# Fitting an antibody Fv to a bacterial four-helix bundle protein

How can a binder cover greasy side chains when charged ones lie right beside them? This site on a bacterial four-helix bundle protein mixes hydrophobic helical surface with arginines, next to a loop bearing glutamates and a phenylalanine. Burying the nonpolar groups is favorable, but burying a charge without a partner is costly. All structures and outcomes here are computed predictions, and real binding may differ.

Target: MFGFERLNLWKKSMSFVEEIYKISKSFPKEETFGVKMQIRRASISIVLNIAEGSGRKSKKEFSHFLTMAYGSLCEVISLLKICLTQKYISNKVYIKLYEKGEEIAKMLSGTKSKIFHSQLSTLNSKYKTSISQLSTLNSKLK

Starting binder: VH: EVQLVESGGGLVQPGGSLRLSCAASGFNIKYSLIHWVRQAPGKGLEWVASIQPFFGDTYYADSVKGRFTISADTSKNTAYLQMNSLRAEDTAVYYCAREAPGSPDIYWGQGTLVTVSS VL: DIQMTQSPSSLSASVGDRVTITCRASQSVSSYLAWYQQKPGKAPKLLIYSASSLASGVPSRFSGSRSGTDFTLTISSLQPEDFATYYCQQLKSAPATFGQGTKVEIK

The two are predicted to dock like this:
């Protein structure tokens, strides 16, 4: 697990939340609890899942929270498309935020992959020592 | 186990004040959208106010704007509704409700009764 | 403000009946609409969110649908525990207005 990657991922995600907050300030009053609140809620959820996962003891739990963060990111991207269609944001703003979302998605995927490769590398080096260790690891991953 | 416990209701004279509390457990109030909703005796539900503590956003119904203040103390995991210049029409059971940041689920407290009467 | 008009105000039905409650918004609320069940002396309980999505732990006999500004809650086969008052709420704009409620009583 790369601690600095979690910190960079968290920092990039916080920057994304700040951008969502800024662009949504000007959304019309008729969206107060609609798209405005939903996009803000979903963006917060990205950061919370990253932070919650980083505090967990197991790599399996961390990977699960990263999956939930990705789901929340997909929700934000879907809501950004609705905002574009409704003309609440310009095409230039949409493209900028879409690209930031893609960067975070790649960081989430890369972090999950490194967790998996780290677990697999550890398991492979110990595989010849005990099948019970493999069985225990599989039990913990579930 | 998500729990919301309202308190601070009671009998008060018109023009008086009360502070309602919504003590939360099982989740962090900082990252939730918290609502106050009231129900006058024998009547329907009326939205009163909302707060998102992370961003500091507050919203009020026109009927309470300028008289009521919604707030949160994230260190105590508690939301508040300060009610000033109370009127007879403010008589109701007051509920707090929570929207999670990652879920559409809305959880409600059991309510606290406010009676505004001479 | 967006007005939410529920109909009927009350109805009587037997166990096993199909029950339909409607809610009309005075202007578009998109799919930002919730349905709640409330029993006497209890807090409301979420049944349906986003017009048609079933809340966690809610039986599949409950369903919601949208046609423009008209929203429908359907109970496909009424059960004894379903006798309650039902509310819709729009969650698009402030104020987040509720319908006046529909009381469902046993015949």
């Amino acid at each position: 697990m790369f601690g600095f990657e979690r910190l960079n991922l968290w920092k990039k995600s916080m920057s994304f939340v700040e951008e969502i907050y800024k662009i949504s300030k000007s959304f019309p009053k008729e969206e107060t609890f609609g798209v405005k609140m939903q996009i803000r809620r979903a963006s917060i959820s990205i950061v919370l899942n990253i932070a919650e996962g980083s505090g967990r003891k197991s790599k399996k739990e961390f990977s699960h929270f990263l999956t939930m963060a990705y789901g929340s990111l997909c929700e934000v991207i879907s809501l950004l498309k609705i905002c574009l269609t409704q003309k609440y944001i310009s095409n230039k703003v949409y493209i900028k935020l879409y690209e930031k979302g893609e960067e975070i998605a790649k960081m989430l995927s890369g972090t999950k992959s490194k967790i998996f490769h780290s677990q697999l590398s550890t398991l492979n080096s110990k595989y010849k020592t005990s099948i019970s260790q493999l069985s225990t690891l599989n039990s913990k991953l579930k | 186990e998500v729990q919301l416990v309202e308190s601070g209701g009671g009998l008060v004279q018109p023009g008086g004040s009360l502070r309602l509390s919504c003590a939360a457990s099982g989740f962090n109030i900082k990252y939730s959208l918290i609502h106050w909703v009231r129900q006058a005796p024998g009547k329907g539900l009326e939205w009163v106010a909302s707060i998102q503590p992370f961003f500091g956003d507050t919203y009020y119904a026109d009927s309470v704007k300028g008289r009521f203040t919604i707030s949160a103390d994230t260190s105590k995991n508690t939301a508040y509704l300060q009610m000033n210049s109370l009127r007879a029409e403010d008589t109701a059971v007051y509920y707090c409700a929570r929207e999670a940041p990652g879920s559409p689920d809305i959880y409600w407290g059991q309510g606290t009764l406010v009676t505004v009467s001479s | 403000d967006i007005q939410m008009t529920q109909s009927p105000s009350s109805l009587s039905a037997s166990v096993g009946d199909r029950v339909t409650i409607t809610c009309r918004a005075s202007q578009s609320v998109s799919s930002y609409l919730a349905w709640y069940q409330q029993k006497p002396g209890k807090a409301p309980k979420l049944l349906i969110y986003s017009a048609s999505s079933l809340a966690s732990g809610v039986p599949s006999r409950f369903s919601g649908s949208r046609s423009g500004t008209d929203f429908t809650l359907t109970i496909s086969s009424l059960q004894p525990e379903d006798f309650a008052t039902y509310y819709c709420q729009q969650l698009k704009s402030a104020p987040a207005t509720f319908g006046q409620g529909t009381k469902v009583e046993i015949k």

Numbering runs sequentially along each chain, and binder residues carry VH or VL.

## VH Y31->S, VH S103->G and VL Y32->H

Do VH Y31->S, VH S103->G and VL Y32->H strengthen binding? No, predicted binding gets weaker, and the starting design remains the current lead.

VH Y31 in CDR-H1 rests on target I44 and L48, while VH S103 in CDR-H3 grazes target R41. VL Y32 in CDR-L1 covers target G34 and V35, hydrogen-bonding to the latter's backbone. The variant cannot be placed reliably, so its contacts are unknown. Losing the tyrosines may matter, but the trial isolates neither.

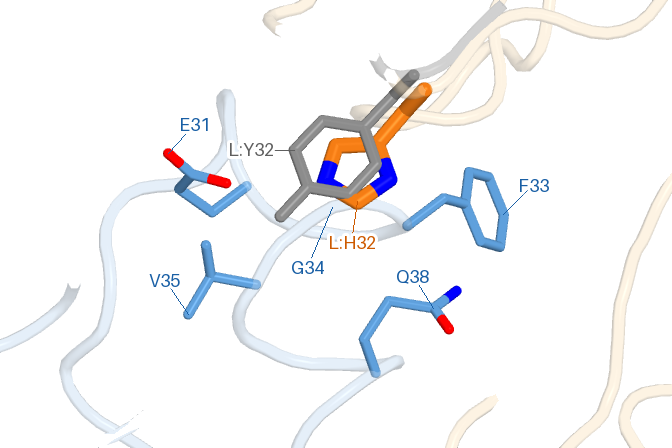
VL Y32->H is overlaid on the earlier pose near target G34, V35 and Q38, with the old side chain gray, the new orange and target residues blue. The close-ups each come from a single predicted structure, whose polar contacts are dashed; a bond that most other predictions lack is treated as absent in the text.

## VH P101->L

With VH P101->L, does the binder become less sticky? Yes, it is predicted to be less sticky.

This CDR-H3 proline touches target L48, and its backbone hydrogen-bonds to target R41. No dependable pose emerges with leucine. It is hydrophobic too, so the missing ingredient may be proline's restraint on the loop.

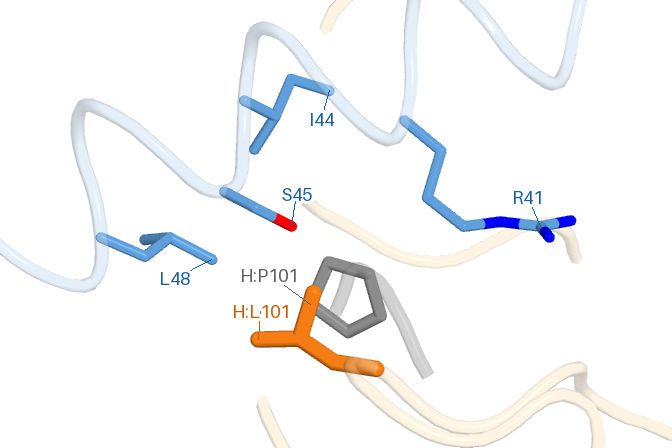
VH P101->L is shown with target R41, I44, S45 and L48.

## VH F55->L, VH D57->M and VH E99->Q

Would VH F55->L, VH D57->M and VH E99->Q help or hurt? They hurt the modelled interaction badly.

In CDR-H2, VH F55 nestles among target V17, Y21, R40 and I44, and VH D57 forms a salt bridge with target R40. VH E99 in CDR-H3 has no consistent partner. The new contacts are uncertain, and although methionine cannot form that salt bridge, this trial cannot divide the blame.

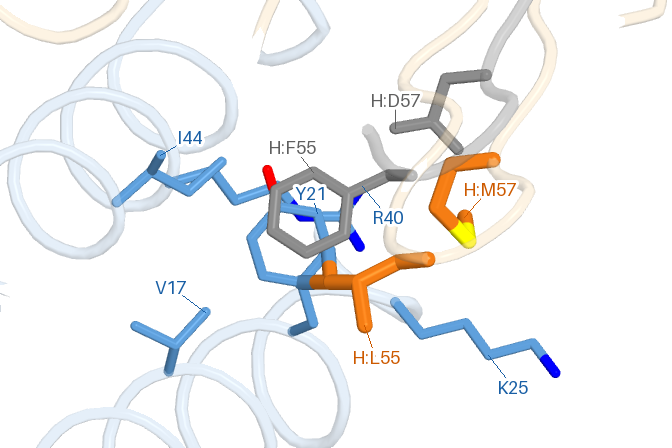
VH F55->L and VH D57->M appear with target V17, Y21, R40 and I44.

## VL L91->Y

In what direction, if any, would VL L91->Y move binding? Sharply downward, the prediction says.

This CDR-L3 leucine only brushes target F33 and G34. With tyrosine, the binder finds no convincing placement, perhaps because the long, hydroxyl-tipped ring needs more room than is available.

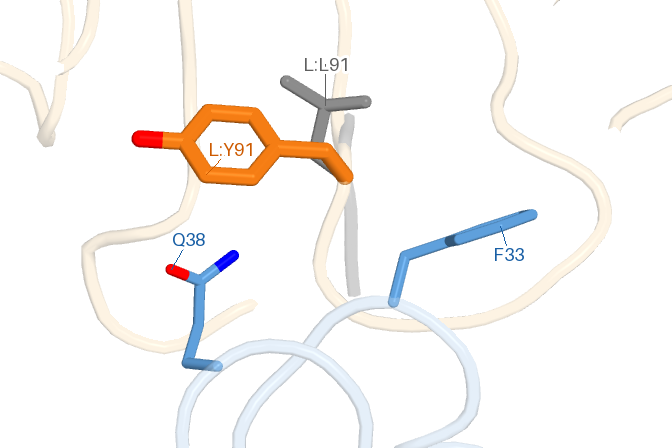
VL L91->Y is overlaid on the earlier pose near target F33 and Q38.

## VH F55->L

Does VH F55->L alone raise, lower or preserve binding? It greatly lowers predicted binding.

This mutation suffices to make the pose unreliable even with VH D57 retained. Leucine keeps the hydrophobic character but probably cannot span target V17, Y21, R40 and I44 as a broad, flat ring does.

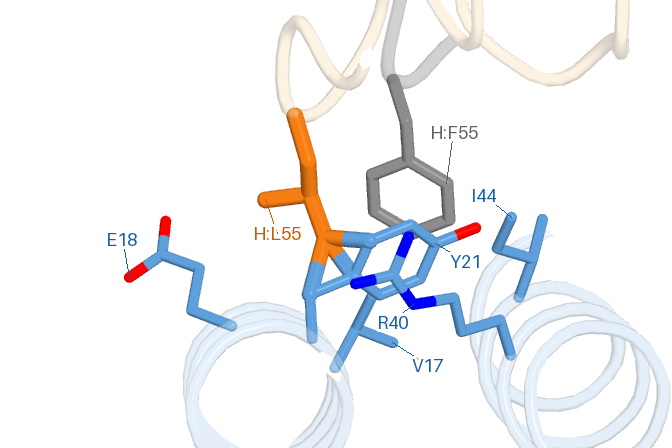
VH F55->L is shown among target V17, Y21, R40 and I44.

## VH S50->V, VL S93->K and VL A96->W

Do VH S50->V, VL S93->K and VL A96->W strengthen binding? No, it is expected to get far weaker.

VH S50 in CDR-H2 and VL A96 in CDR-L3 flank target F33, while VL S93 meets target E30. Lysine beside glutamate looks attractive, but there is no trustworthy structure to show a pairing. Valine and tryptophan may crowd out the target's phenylalanine, though neither is tested alone.

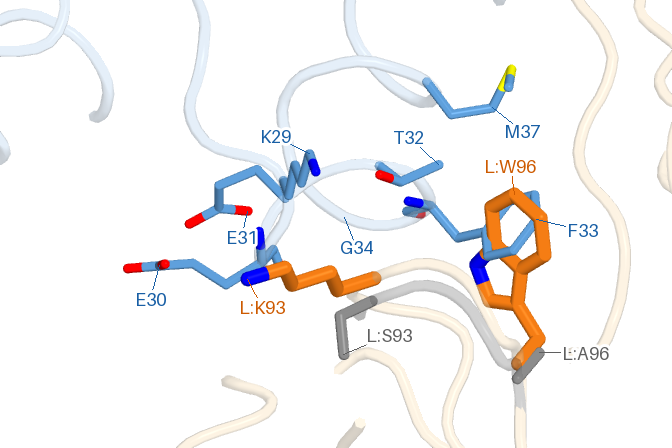
VL S93->K and VL A96->W are overlaid on the earlier pose near target E30, F33 and M37.

## VH L33->D, VH I34->T and VH A100->V

With VH L33->D, VH I34->T and VH A100->V, does the binder become less sticky? Yes, far less sticky in the prediction.

In CDR-H1, VH L33 lies against target F33 and M37, while VH I34 makes no lasting target contact. VH A100 in CDR-H3 skims target R41. The variant's placement is unresolved. Putting aspartate's charge against nonpolar groups is a plausible cost, but the other mutations may contribute.

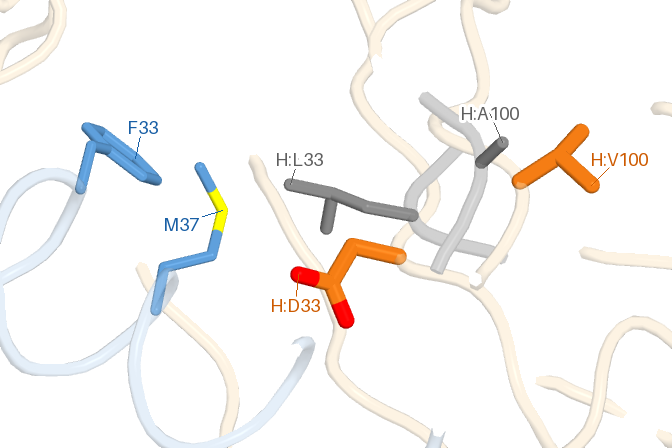
VH L33->D and VH A100->V appear with target F33 and M37.

## VL K92->N

Which way, if any, would VL K92->N move binding? Predicted binding moves steeply downward.

This CDR-L3 lysine lies along target E30 and makes backbone-to-backbone hydrogen bonds with target T32, F33 and G34. Asparagine offers the same backbone atoms yet yields no credible pose, suggesting that lysine's length or positive charge matters beside this acidic loop.

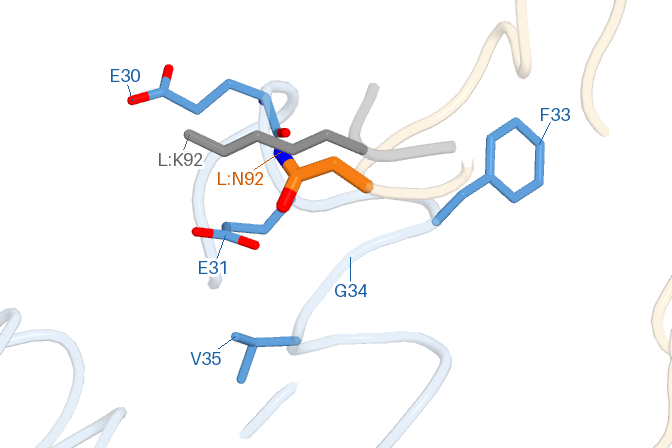
VL K92->N is overlaid on the earlier pose near target E30, E31, F33 and G34.

## VH P101->Y

Would VH P101->Y help or hurt the interaction? It is predicted to hurt, so the starting design is still the current lead.

Whether tyrosine keeps proline's contacts with target R41 and L48 is unclear, as the pose is uncertain. Both an aliphatic and an aromatic replacement fall short, which suggests a need for proline's compactness or rigidity.

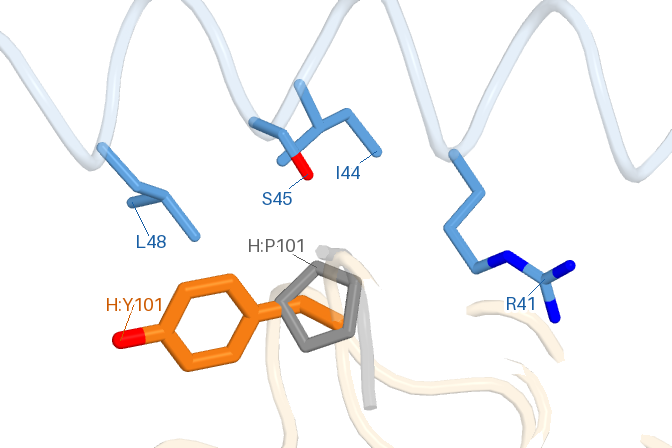
VH P101->Y is shown with target R41, I44, S45 and L48.

## VH I29->L, VH E99->Q and VL L91->I

Do VH I29->L, VH E99->Q and VL L91->I raise, lower or preserve binding? They raise predicted binding, and all three enter the current lead.

VL I91 settles against target F33, which leucine only brushed. VH Q99 now lightly touches target R41, and VH P101 gains contact with target I44. VH L29 in CDR-H1, like its predecessor, has no stable target contact. Isoleucine's different branching may improve the fit without adding bulk, but the credit belongs to the set.

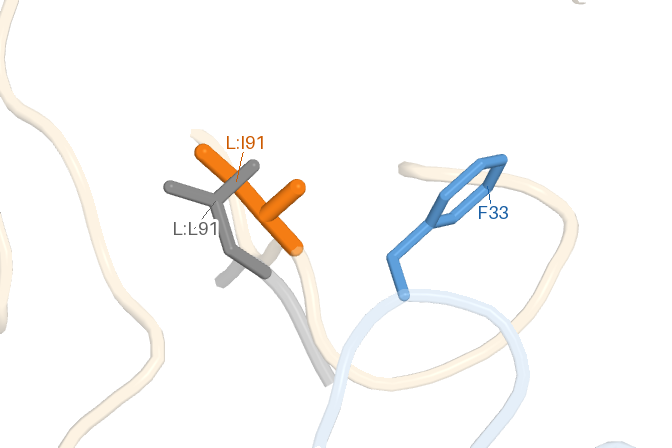
VL L91->I is shown beside target F33.

## VH S103->T

Does VH S103->T strengthen binding? No, computed binding gets weaker, and serine stays.

Serine's glancing contact with target R41 gives way to no persistent contact at all. So small a loss hardly explains the result, though threonine's extra methyl group might disturb CDR-H3.

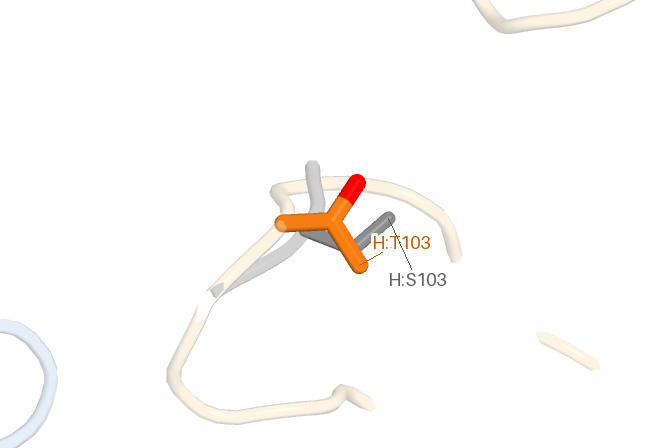
VH S103->T is shown with no target residue close enough to draw.

## VH Q52->L

With VH Q52->L, does the binder become less sticky? No, it is predicted to become stickier, and the mutation joins the current lead.

The CDR-H2 glutamine scarcely reaches target I44, whereas leucine sits against it. VH L33 and VH Q99 also close in on target R41, and the VH A100 backbone gains a hydrogen bond to it. The hydrophobic match and these nearby gains apparently outweigh a lost salt bridge between VL K92 and target E31.

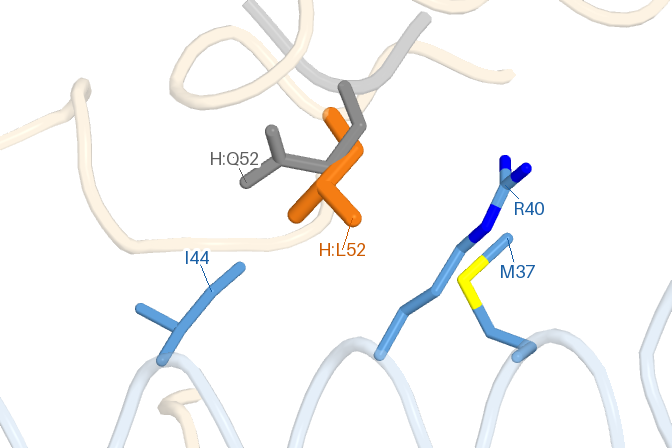
VH Q52->L appears with target M37, R40 and I44.

## VH K30->R, VL V29->I and VL A94->D

Would VH K30->R, VL V29->I and VL A94->D help or hurt? They hurt predicted binding severely, and none is kept.

VH K30 in CDR-H1 and VL V29 in CDR-L1 lack regular target partners, but VL A94 in CDR-L3 abuts target T32 and F33. With no reliable pose for the variant, a charge beside that phenylalanine is the likeliest suspect, though unproven.

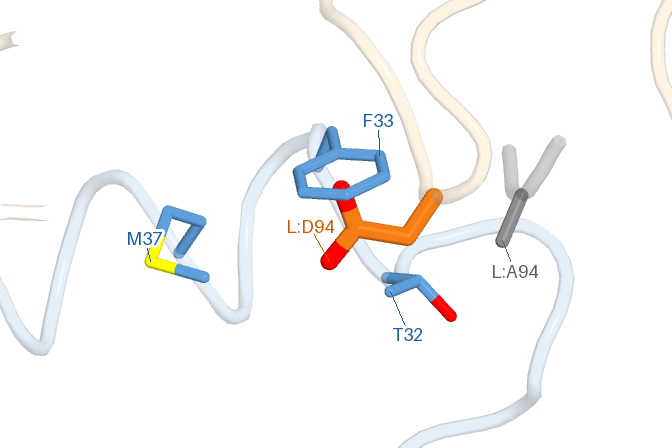
VL A94->D is overlaid on the earlier pose near target T32, F33 and M37.

## VH A100->P

In what direction, if any, would VH A100->P move binding? Upward, by prediction, making this variant the current lead.

Alanine and proline both hydrogen-bond to target R41 through the backbone, so this contact does not explain the gain. Proline beside VH P101 may stiffen CDR-H3 in its bound shape, reducing the freedom lost on binding.

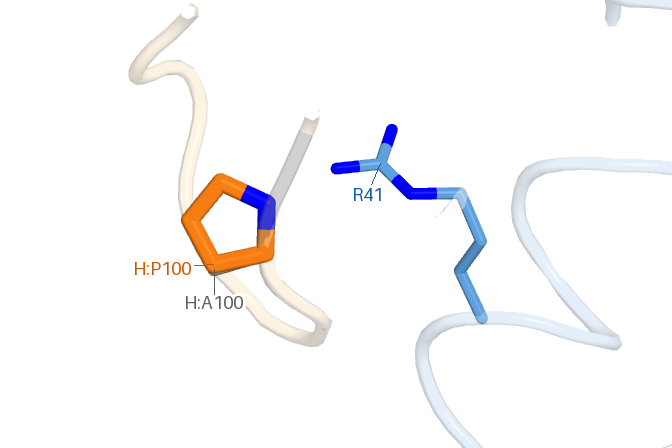
VH A100->P is shown beside target R41.

## What this target wants

The best design carries VH I29->L, VH Q52->L, VH E99->Q, VH A100->P and VL L91->I. Its interface is confidently modelled, and its predicted binding is far better than the starting design's.

Final binder: VH: EVQLVESGGGLVQPGGSLRLSCAASGFNLKYSLIHWVRQAPGKGLEWVASILPFFGDTYYADSVKGRFTISADTSKNTAYLQMNSLRAEDTAVYYCARQPPGSPDIYWGQGTLVTVSS VL: DIQMTQSPSSLSASVGDRVTITCRASQSVSSYLAWYQQKPGKAPKLLIYSASSLASGVPSRFSGSRSGTDFTLTISSLQPEDFATYYCQQIKSAPATFGQGTKVEIK

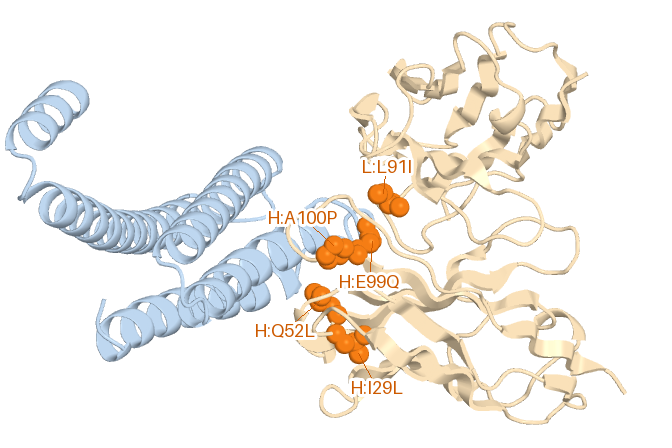
The final complex shows the target in pale blue, the binder in pale orange and the mutated side chains as orange spheres.

On the helices, the predictions favor hydrophobic cover. VH Y31, VH L52, VH F54, VH F55 and VH P101 surround target I44. Shape counts too: leucine suits VH 52, but replaces neither the aromatic ring at VH 55 nor the proline at VH 101.

For the arginines, the favored design supplies polar partners. Target R40 receives a salt bridge from VH D57 and a hydrogen bond from VH Y59, while target R41 hydrogen-bonds to the backbones of VH P100 and VH S103.

At the loop, target F33 sits among aromatic VH W47 and VH Y59 and small VH S50, VL A94 and VL A96. VL K92 holds the loop's backbone and, in the final model, again pairs with target E31. Nearby, VL Y32 hydrogen-bonds to target V35 and Q38.

The predictions favor keeping that lysine and avoiding tyrosine at VL 91 and threonine at VH 103. More tentatively, since the evidence comes from combined mutations, they favor keeping the small residues around target F33 small and the pocket free of new charges.